Mutating a minibinder against a Xanthomonas hydroxylase

The target is a hydroxylase from Xanthomonas, or possibly one domain of it.

Target sequence: MKVQYLEIVTCNTEEVCAAYAVQGAEFGEPVPELGNARTAHLAGGGLVGVRAPLRASERPVVRPYWLVEDIESAVSAIVEAGGTVAVPPMELPGRGRCAIYLLGGNDHGLWQR

Starting binder: EKDKIFYITMKKTKKKLKIIVKFLGPFSEKLEDGTYIYKTYFEDIDGDEIEITIIAIEKLTPWELMLTLYDFWDENN

In silico complex, binder last:
């Protein structure tokens, strides 16, 4: 089981990026396709992305997107396990497909390359 | 760090909403004042559609639009 994208939503993007940079993360410029997140490569593969809330009401979150081979099958399995789909599978041009689900009171995502 | 979202409207309802968002093609129409309008819907627990209109000062990516709708749903449920 691998994390393809670790999304961090925070009002303090520069502080968070700086703290991770002390630990060796190398953040690039904001990526418009990811809500202006700044991203860094994770040592085991995948990315961490740090972004500001899109609206003042958006709560801070740490949301892992799990890498999957077939996002439709993964969504079905999550629903059978008692998860709730918040954002159904959607295309991210040039980046694959993603979904967001709720399980155990936490946000999770799925990512198909 | 400016908000791209200018305004969101939703028809008033007391029913709980499902998080199901459907896009039927291009998600934007540019208005004469330079803003962008996005129309979609939530479903209520009875399966009825509740229209959502988003006005943005910049074009939104599909990611930004979906996360905005998710955040708006969370704020209203």
């Amino acid at each position: 089981m691998k994390v393809q994208y670790l999304e961090i939503v925070t009002c303090n993007t520069e502080e968070v990026c700086a703290a991770y940079a002390v630990q060796g993360a190398e953040f690039g410029e904001p990526v418009p396709e990811l809500g202006n997140a700044r991203t860094a490569h994770l040592a085991g593969g995948g990315l961490v992305g740090v972004r500001a809330p899109l609206r003042a009401s958006e709560r801070p979150v740490v949301r892992p997107y799990w890498l999957v081979e077939d996002i439709e099958s993964a969504v079905s399995a999550i629903v059978e396990a008692g998860g709730t789909v918040a954002v159904p599978p959607m295309e991210l041009p040039g980046r694959g497909r993603c979904a967001i689900y709720l399980l155990g009171g936490n946000d999770h995502g799925l990512w198909q390359r | 760090e400016k908000d791209k979202i200018f305004y969101i409207t939703m028809k008033k309802t007391k029913k709980k909403l499902k998080i199901i968002v459907k896009f039927l093609g291009p998600f934007s129409e540019k208005l004469e004042d330079g803003t962008y309008i996005y129309k979609t819907y939530f479903e209520d627990i009875d399966g009825d559609e509740i229209e959502i209109t988003i006005i943005a000062i910049e074009k939104l990516t599909p990611w930004e639009l979906m996360l905005t709708l998710y955040d708006f749903w969370d704020e209203n449920n």

Every structure and outcome here is a computed prediction, not a laboratory measurement.

Trial 1 changes the binder's proline 62 to asparagine and leucine 67 to glutamine. Pro62 grazes target Met90 and Glu91, and Leu67 rests against target Leu54. Would these mutations mature affinity?

Result: No, predicted affinity stays flat, and the start remains the running best. Asn62 hydrogen-bonds to the backbone of target Glu91, and Gln67 to target Glu7, Arg51, Arg63 and Tyr65. These bonds may only repay the cost of shedding water.

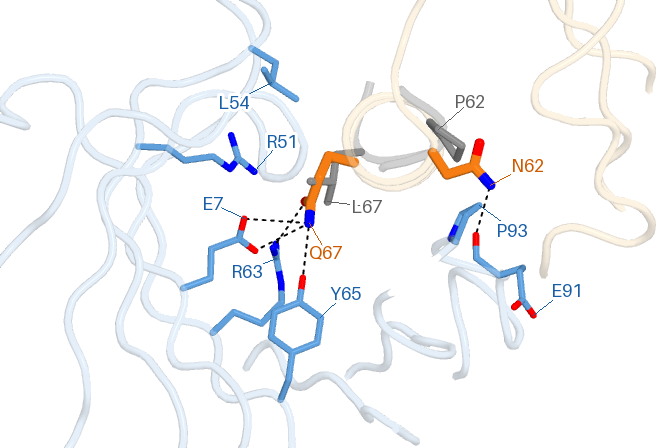
Proline 62 to asparagine and leucine 67 to glutamine, old side chains gray and new orange, with target residues including Glu7, Arg51 and Glu91 in blue. In every panel, a dashed line is a polar contact in that particular model; the text follows the consensus of the predictions, so the two can differ.

Trial 2 changes tryptophan 63 to lysine and tyrosine 70 to glutamate, both in the binder's helix. Trp63 nestles among target Tyr5, Leu34, Tyr65, Leu92 and Trp111, while Tyr70 meets target Val87 and Ile100 and hydrogen-bonds to Asp107. How does recognition change?

Result: Predicted recognition worsens greatly, and the binder cannot be placed reliably. Charged groups probably suit these largely nonpolar surfaces poorly.

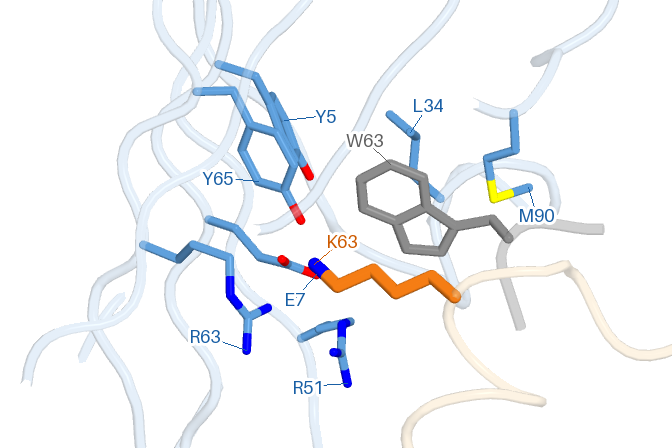
Tryptophan 63 to lysine, overlaid on the earlier pose near target Tyr5, Leu34 and Tyr65.

Trial 3 changes isoleucine 19 to valine and glutamate 64 to leucine. Ile19, in a binder loop, brushes target Val85 and Ala86, and Glu64 contacts target Leu54. Which binds more strongly, variant or running best?

Result: The running best is predicted to. The variant's placement is uncertain, so contacts cannot explain why.

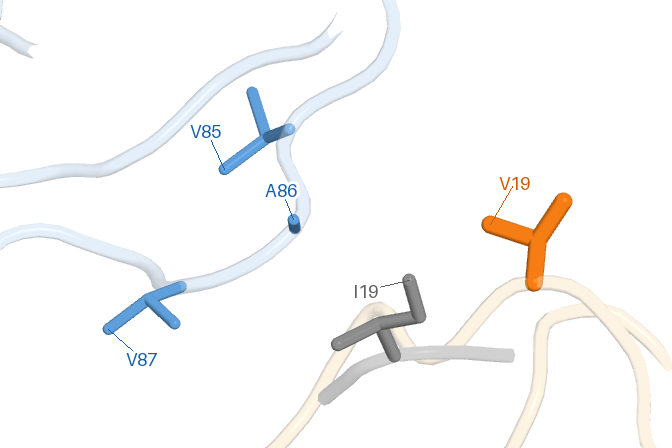
Isoleucine 19 to valine, overlaid on the earlier pose near target Val85 and Ala86.

Trial 4 pairs isoleucine 19 to valine with valine 21 to leucine, a strand position skimming target Pro88. Will the binder engage more strongly?

Result: No, about as strongly in the prediction. Val19 makes no lasting contact, and Leu21 still only skims. Since Val19 is tolerated here, Leu64 is the likelier culprit in trial 3.

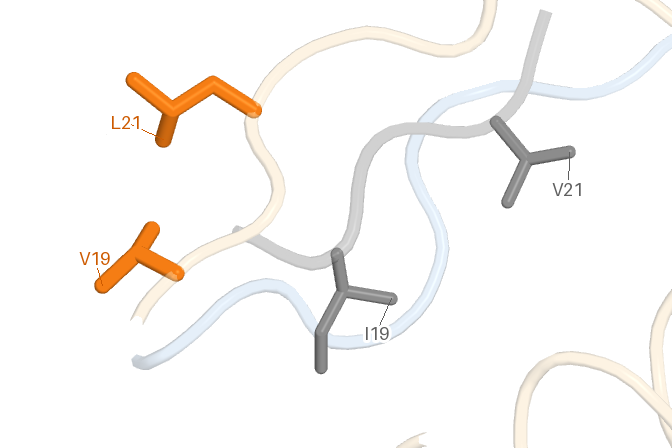
Isoleucine 19 to valine and valine 21 to leucine, with no target residue close enough to draw.

Trial 5 changes glutamate 1 to serine and glutamate 64 to serine. Only Glu64 steadily touches the target, at Leu54. Does this mature affinity?

Result: No, modelled affinity is level. Ser1 stays free and Ser64 just reaches target Leu54, suggesting that position 64 needs no charge.

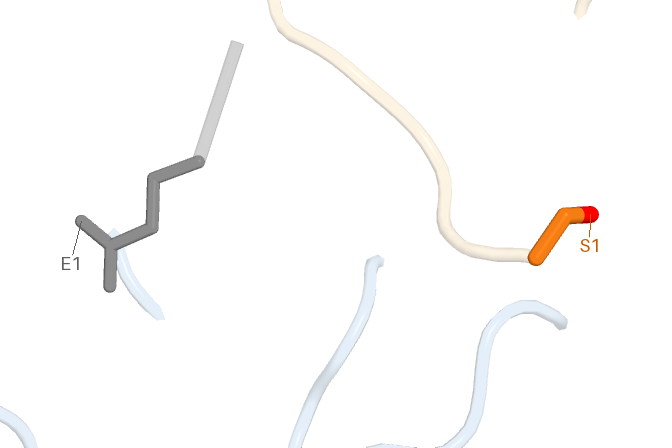
Glutamate 1 to serine, with no target residue nearby.

Trial 6 combines isoleucine 19 to methionine, beside target Val85, with tryptophan 63 to lysine, amid the target's aromatic rings. What happens to recognition?

Result: Computed recognition worsens, and no dependable pose emerges. Both Lys63 variants fare badly, which points to the lost ring without isolating it.

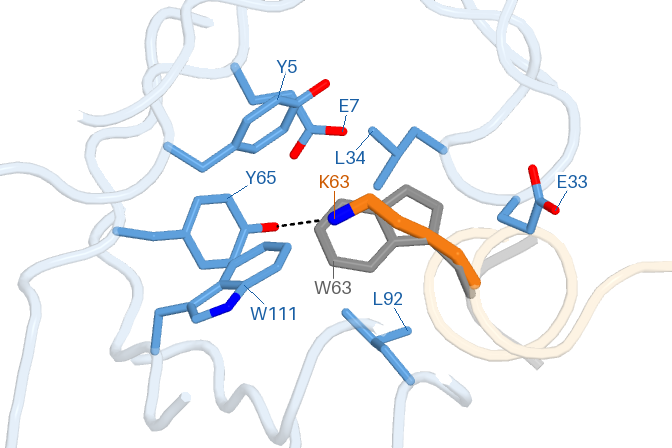
Tryptophan 63 to lysine among target Tyr5, Tyr65 and Trp111.

Trial 7 tests isoleucine 19 to methionine alone, at the fringe of target Val85 and Ala86. How does it rank against the running best?

Result: The variant is predicted to bind more strongly and becomes the running best. Met19 settles against target Thr84 and Val85, probably because its longer, flexible chain reaches that strand more easily.

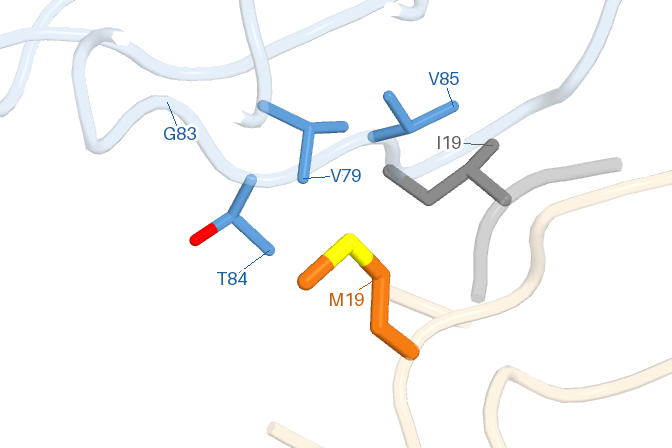
Isoleucine 19 to methionine near target Val79, Thr84 and Val85.

Trial 8 changes methionine 19 to tryptophan and methionine 66 to valine. The first touches target Thr84 and Val85, the second target Met90, Cys98 and Ile100. Will engagement strengthen?

Result: No, it is predicted to weaken. Trp19 hydrogen-bonds to the backbone of target Val85, while Val66 meets target Val87 and Met90 but loses Cys98 and Ile100. Other binder contacts disappear too, so extra bulk at 19 or shorter reach at 66 may disturb the fit.

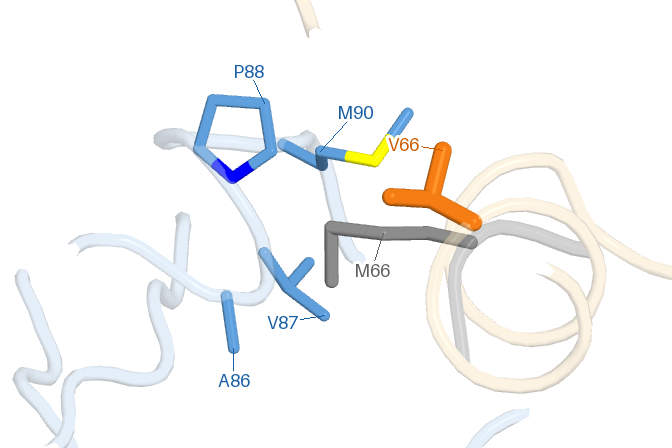
Methionine 66 to valine beside target Val87 and Met90.

Trial 9 changes leucine 67 to tyrosine and tryptophan 73 to valine. Leu67 touches target Leu54, and Trp73 covers target Thr84, Ala86 and Leu102. Would this count as affinity maturation?

Result: No, predicted affinity erodes sharply, leaving no trustworthy pose. Crowding at 67 and lost nonpolar coverage at 73 are both plausible causes.

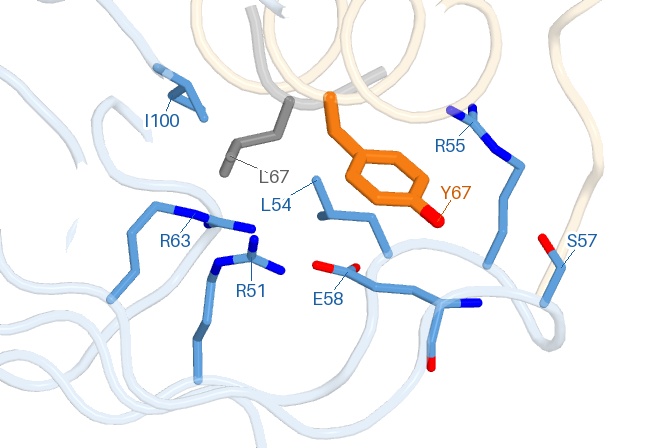
Leucine 67 to tyrosine near target Arg51, Leu54 and Arg63.

Trial 10 changes phenylalanine 23 to methionine and tyrosine 70 to glutamate. Phe23 leans on target Met90, and Tyr70 bonds to target Asp107. How is recognition altered?

Result: It worsens in the prediction. The binder shifts, Met23 meets target Pro88, and Glu70 holds no stable contact. Repulsion from target Asp107 may contribute in both Glu70 variants.

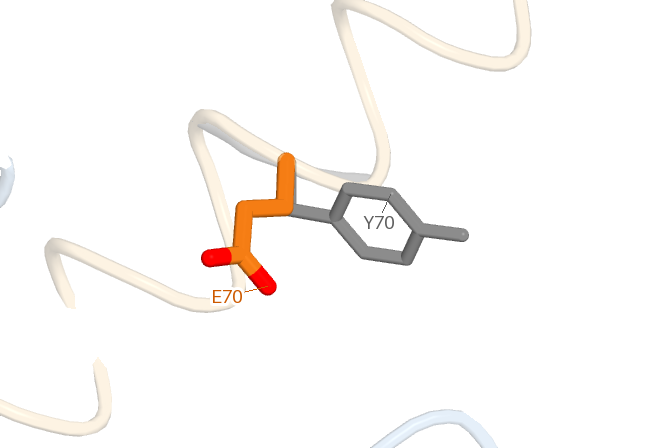
Tyrosine 70 to glutamate, with no target residue within drawing range.

Trial 11 changes aspartate 3 to glycine and proline 26 to lysine. Asp3 lies against target Arg55, while Pro26 sits in a binder strand without steady target contact. Which ranks higher, variant or running best?

Result: The variant has stronger predicted binding, and both mutations carry forward. Gly3 only grazes target Leu54 and Lys26 stays free, but binder Ile8, Phe42 and Glu64 gain contacts with target Arg55, Met90 and Gly35, respectively. A more flexible loop or a more regular strand may help indirectly.

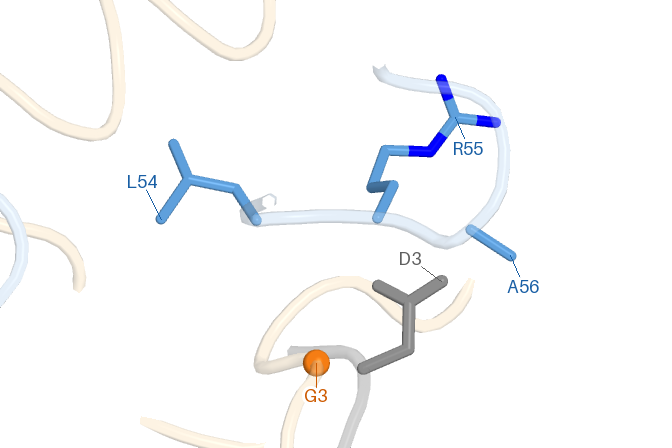
Aspartate 3 to glycine near target Leu54 and Arg55.

Trial 12 changes isoleucine 20 to leucine and aspartate 71 to glycine. Ile20 contacts target Pro88, and Asp71 forms a salt bridge with target Arg55 and hydrogen bonds with Ser57 and the Glu58 backbone. Will the binder hold more tightly?

Result: Yes, it is predicted to, and this becomes the running best. Leu20 stays against target Pro88, while Gly71 gives up all those bonds. The contacts do not explain the gain.

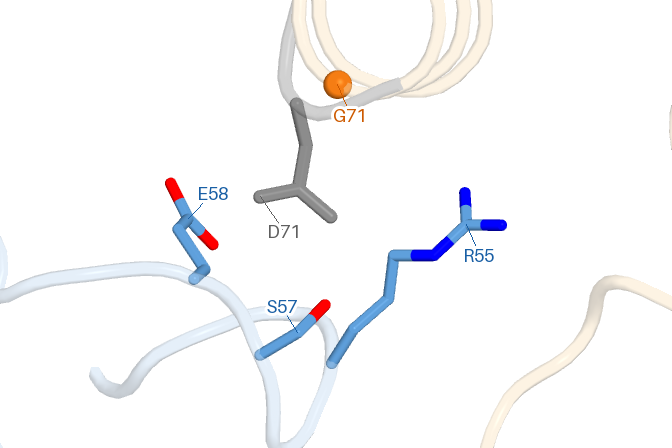
Aspartate 71 to glycine beside target Arg55, Ser57 and Glu58.

Trial 13 changes leucine 20 to valine and lysine 22 to tyrosine. Leu20 rests on target Pro88, which binder Lys22 only brushes. Is this an affinity-maturing change?

Result: No, computed affinity falls. Neither new residue keeps a contact, and binder Met19 slides from target Val79, Thr84 and Val85 to Val87 and Pro88. Valine may be too short to anchor the loop.

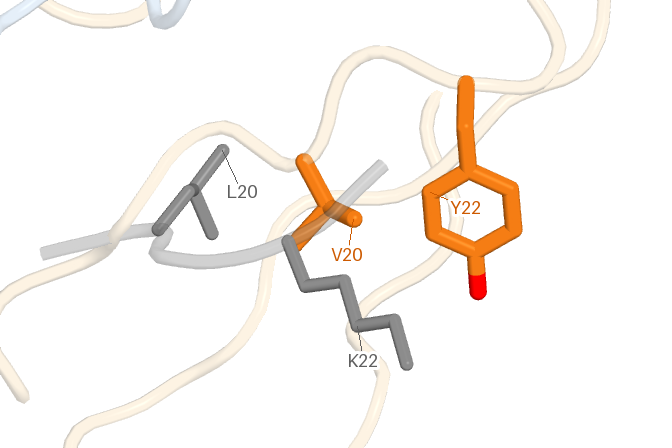
Leucine 20 to valine and lysine 22 to tyrosine, with no target residue close enough to show.

Trial 14 changes proline 62 to aspartate and glycine 71 back to aspartate. Pro62 touches target Leu92 and Pro93, and Gly71 has no steady partner. How does recognition respond?

Result: Predicted recognition improves, and both mutations are kept. Asp62 retains proline's neighbours, Asp71 regains target Arg55 and Ser57, and binder Leu20 forms a backbone-to-backbone hydrogen bond with target Val85. The salt bridge may help, or Asp62 may stabilise the start of the helix.

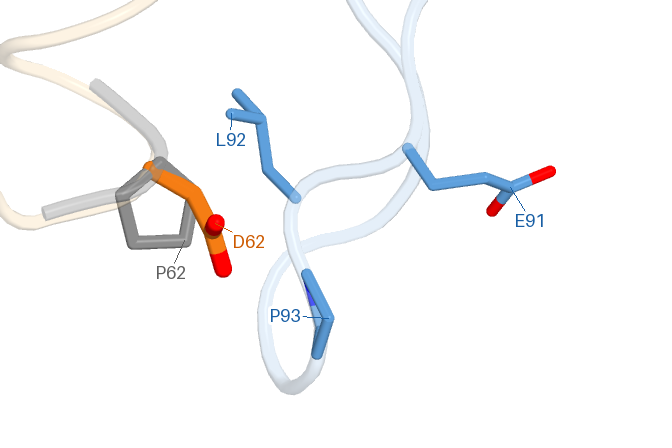
Proline 62 to aspartate near target Leu92 and Pro93.

Trial 15 changes methionine 19 to isoleucine and threonine 61 to glutamate. Met19 spans target Val79, Thr84 and Val85, and Thr61 meets target Glu33. Does the variant or the running best bind more strongly?

Result: The running best, as modelled. Ile19 reaches only target Thr84, and binder Leu20 loses its backbone bond. This fits trial 7, though Glu61 also presses a negative charge against target Glu33.

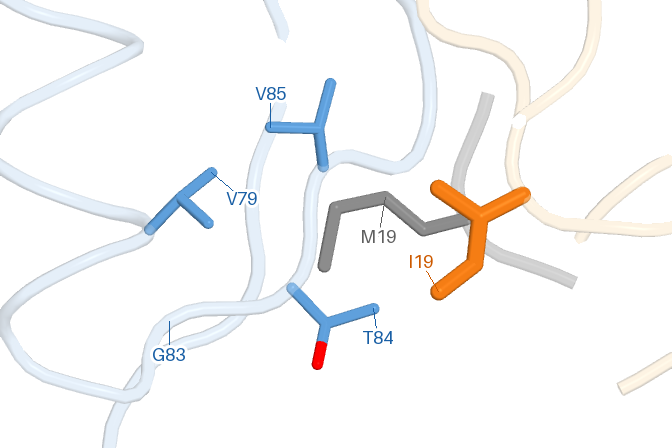
Methionine 19 to isoleucine near target Val79, Thr84 and Val85.

Trial 16 changes lysine 4 to arginine and leucine 20 to phenylalanine. Lys4 has no lasting contact, while Leu20 holds target Val85 and Pro88. Will the binder engage more strongly?

Result: No, predicted strength is about equal, and the running best stands. Arg4 stays free and Phe20 keeps the same contacts, so the ring seems to add little.

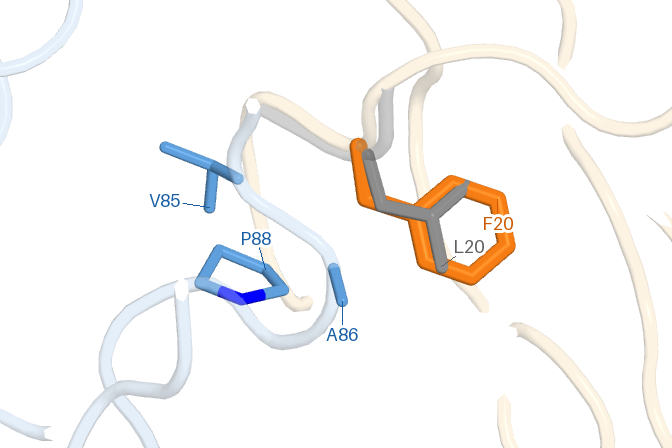
Leucine 20 to phenylalanine beside target Val85 and Pro88.

The best design overall comes from trial 14 and is predicted to bind far better than the start. It carries Gly3, Met19, Leu20, Lys26 and Asp62.

Final binder: EKGKIFYITMKKTKKKLKMLVKFLGKFSEKLEDGTYIYKTYFEDIDGDEIEITIIAIEKLTDWELMLTLYDFWDENN

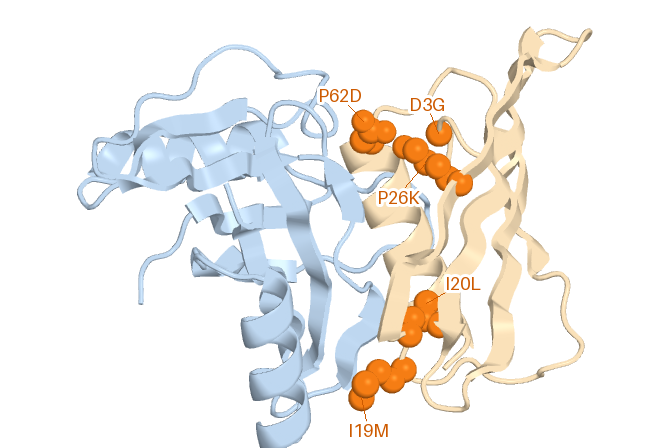
The final complex, target pale blue and binder pale orange, with side chains that differ from the start as orange spheres.

What does this target want from a binder? The predictions favor a helix bearing large nonpolar side chains: Trp63 among the target's aromatic rings, Met66 reaching target Cys98 and Ile100, Tyr70 bonding to target Asp107, and Trp73 over target Leu102. Leucine suits position 67, where glutamine also appears tolerated. Binder Asp71 and Glu75 pair with target Arg55, and binder Asp74 with target Arg59, although Asp71 seems dispensable. Outside the helix, the predictions favor methionine at 19, the only mutation tested alone, leucine or phenylalanine at 20 against target Pro88, and binder Phe23 and Phe42 around target Met90.

They disfavor variants with charges at 63 or 70, valine at 20, 66 or 73, large rings at 19 or 67, or leucine at 64, though each of these came with a second mutation. Extra hydrogen bonds alone do not guarantee stronger predicted binding.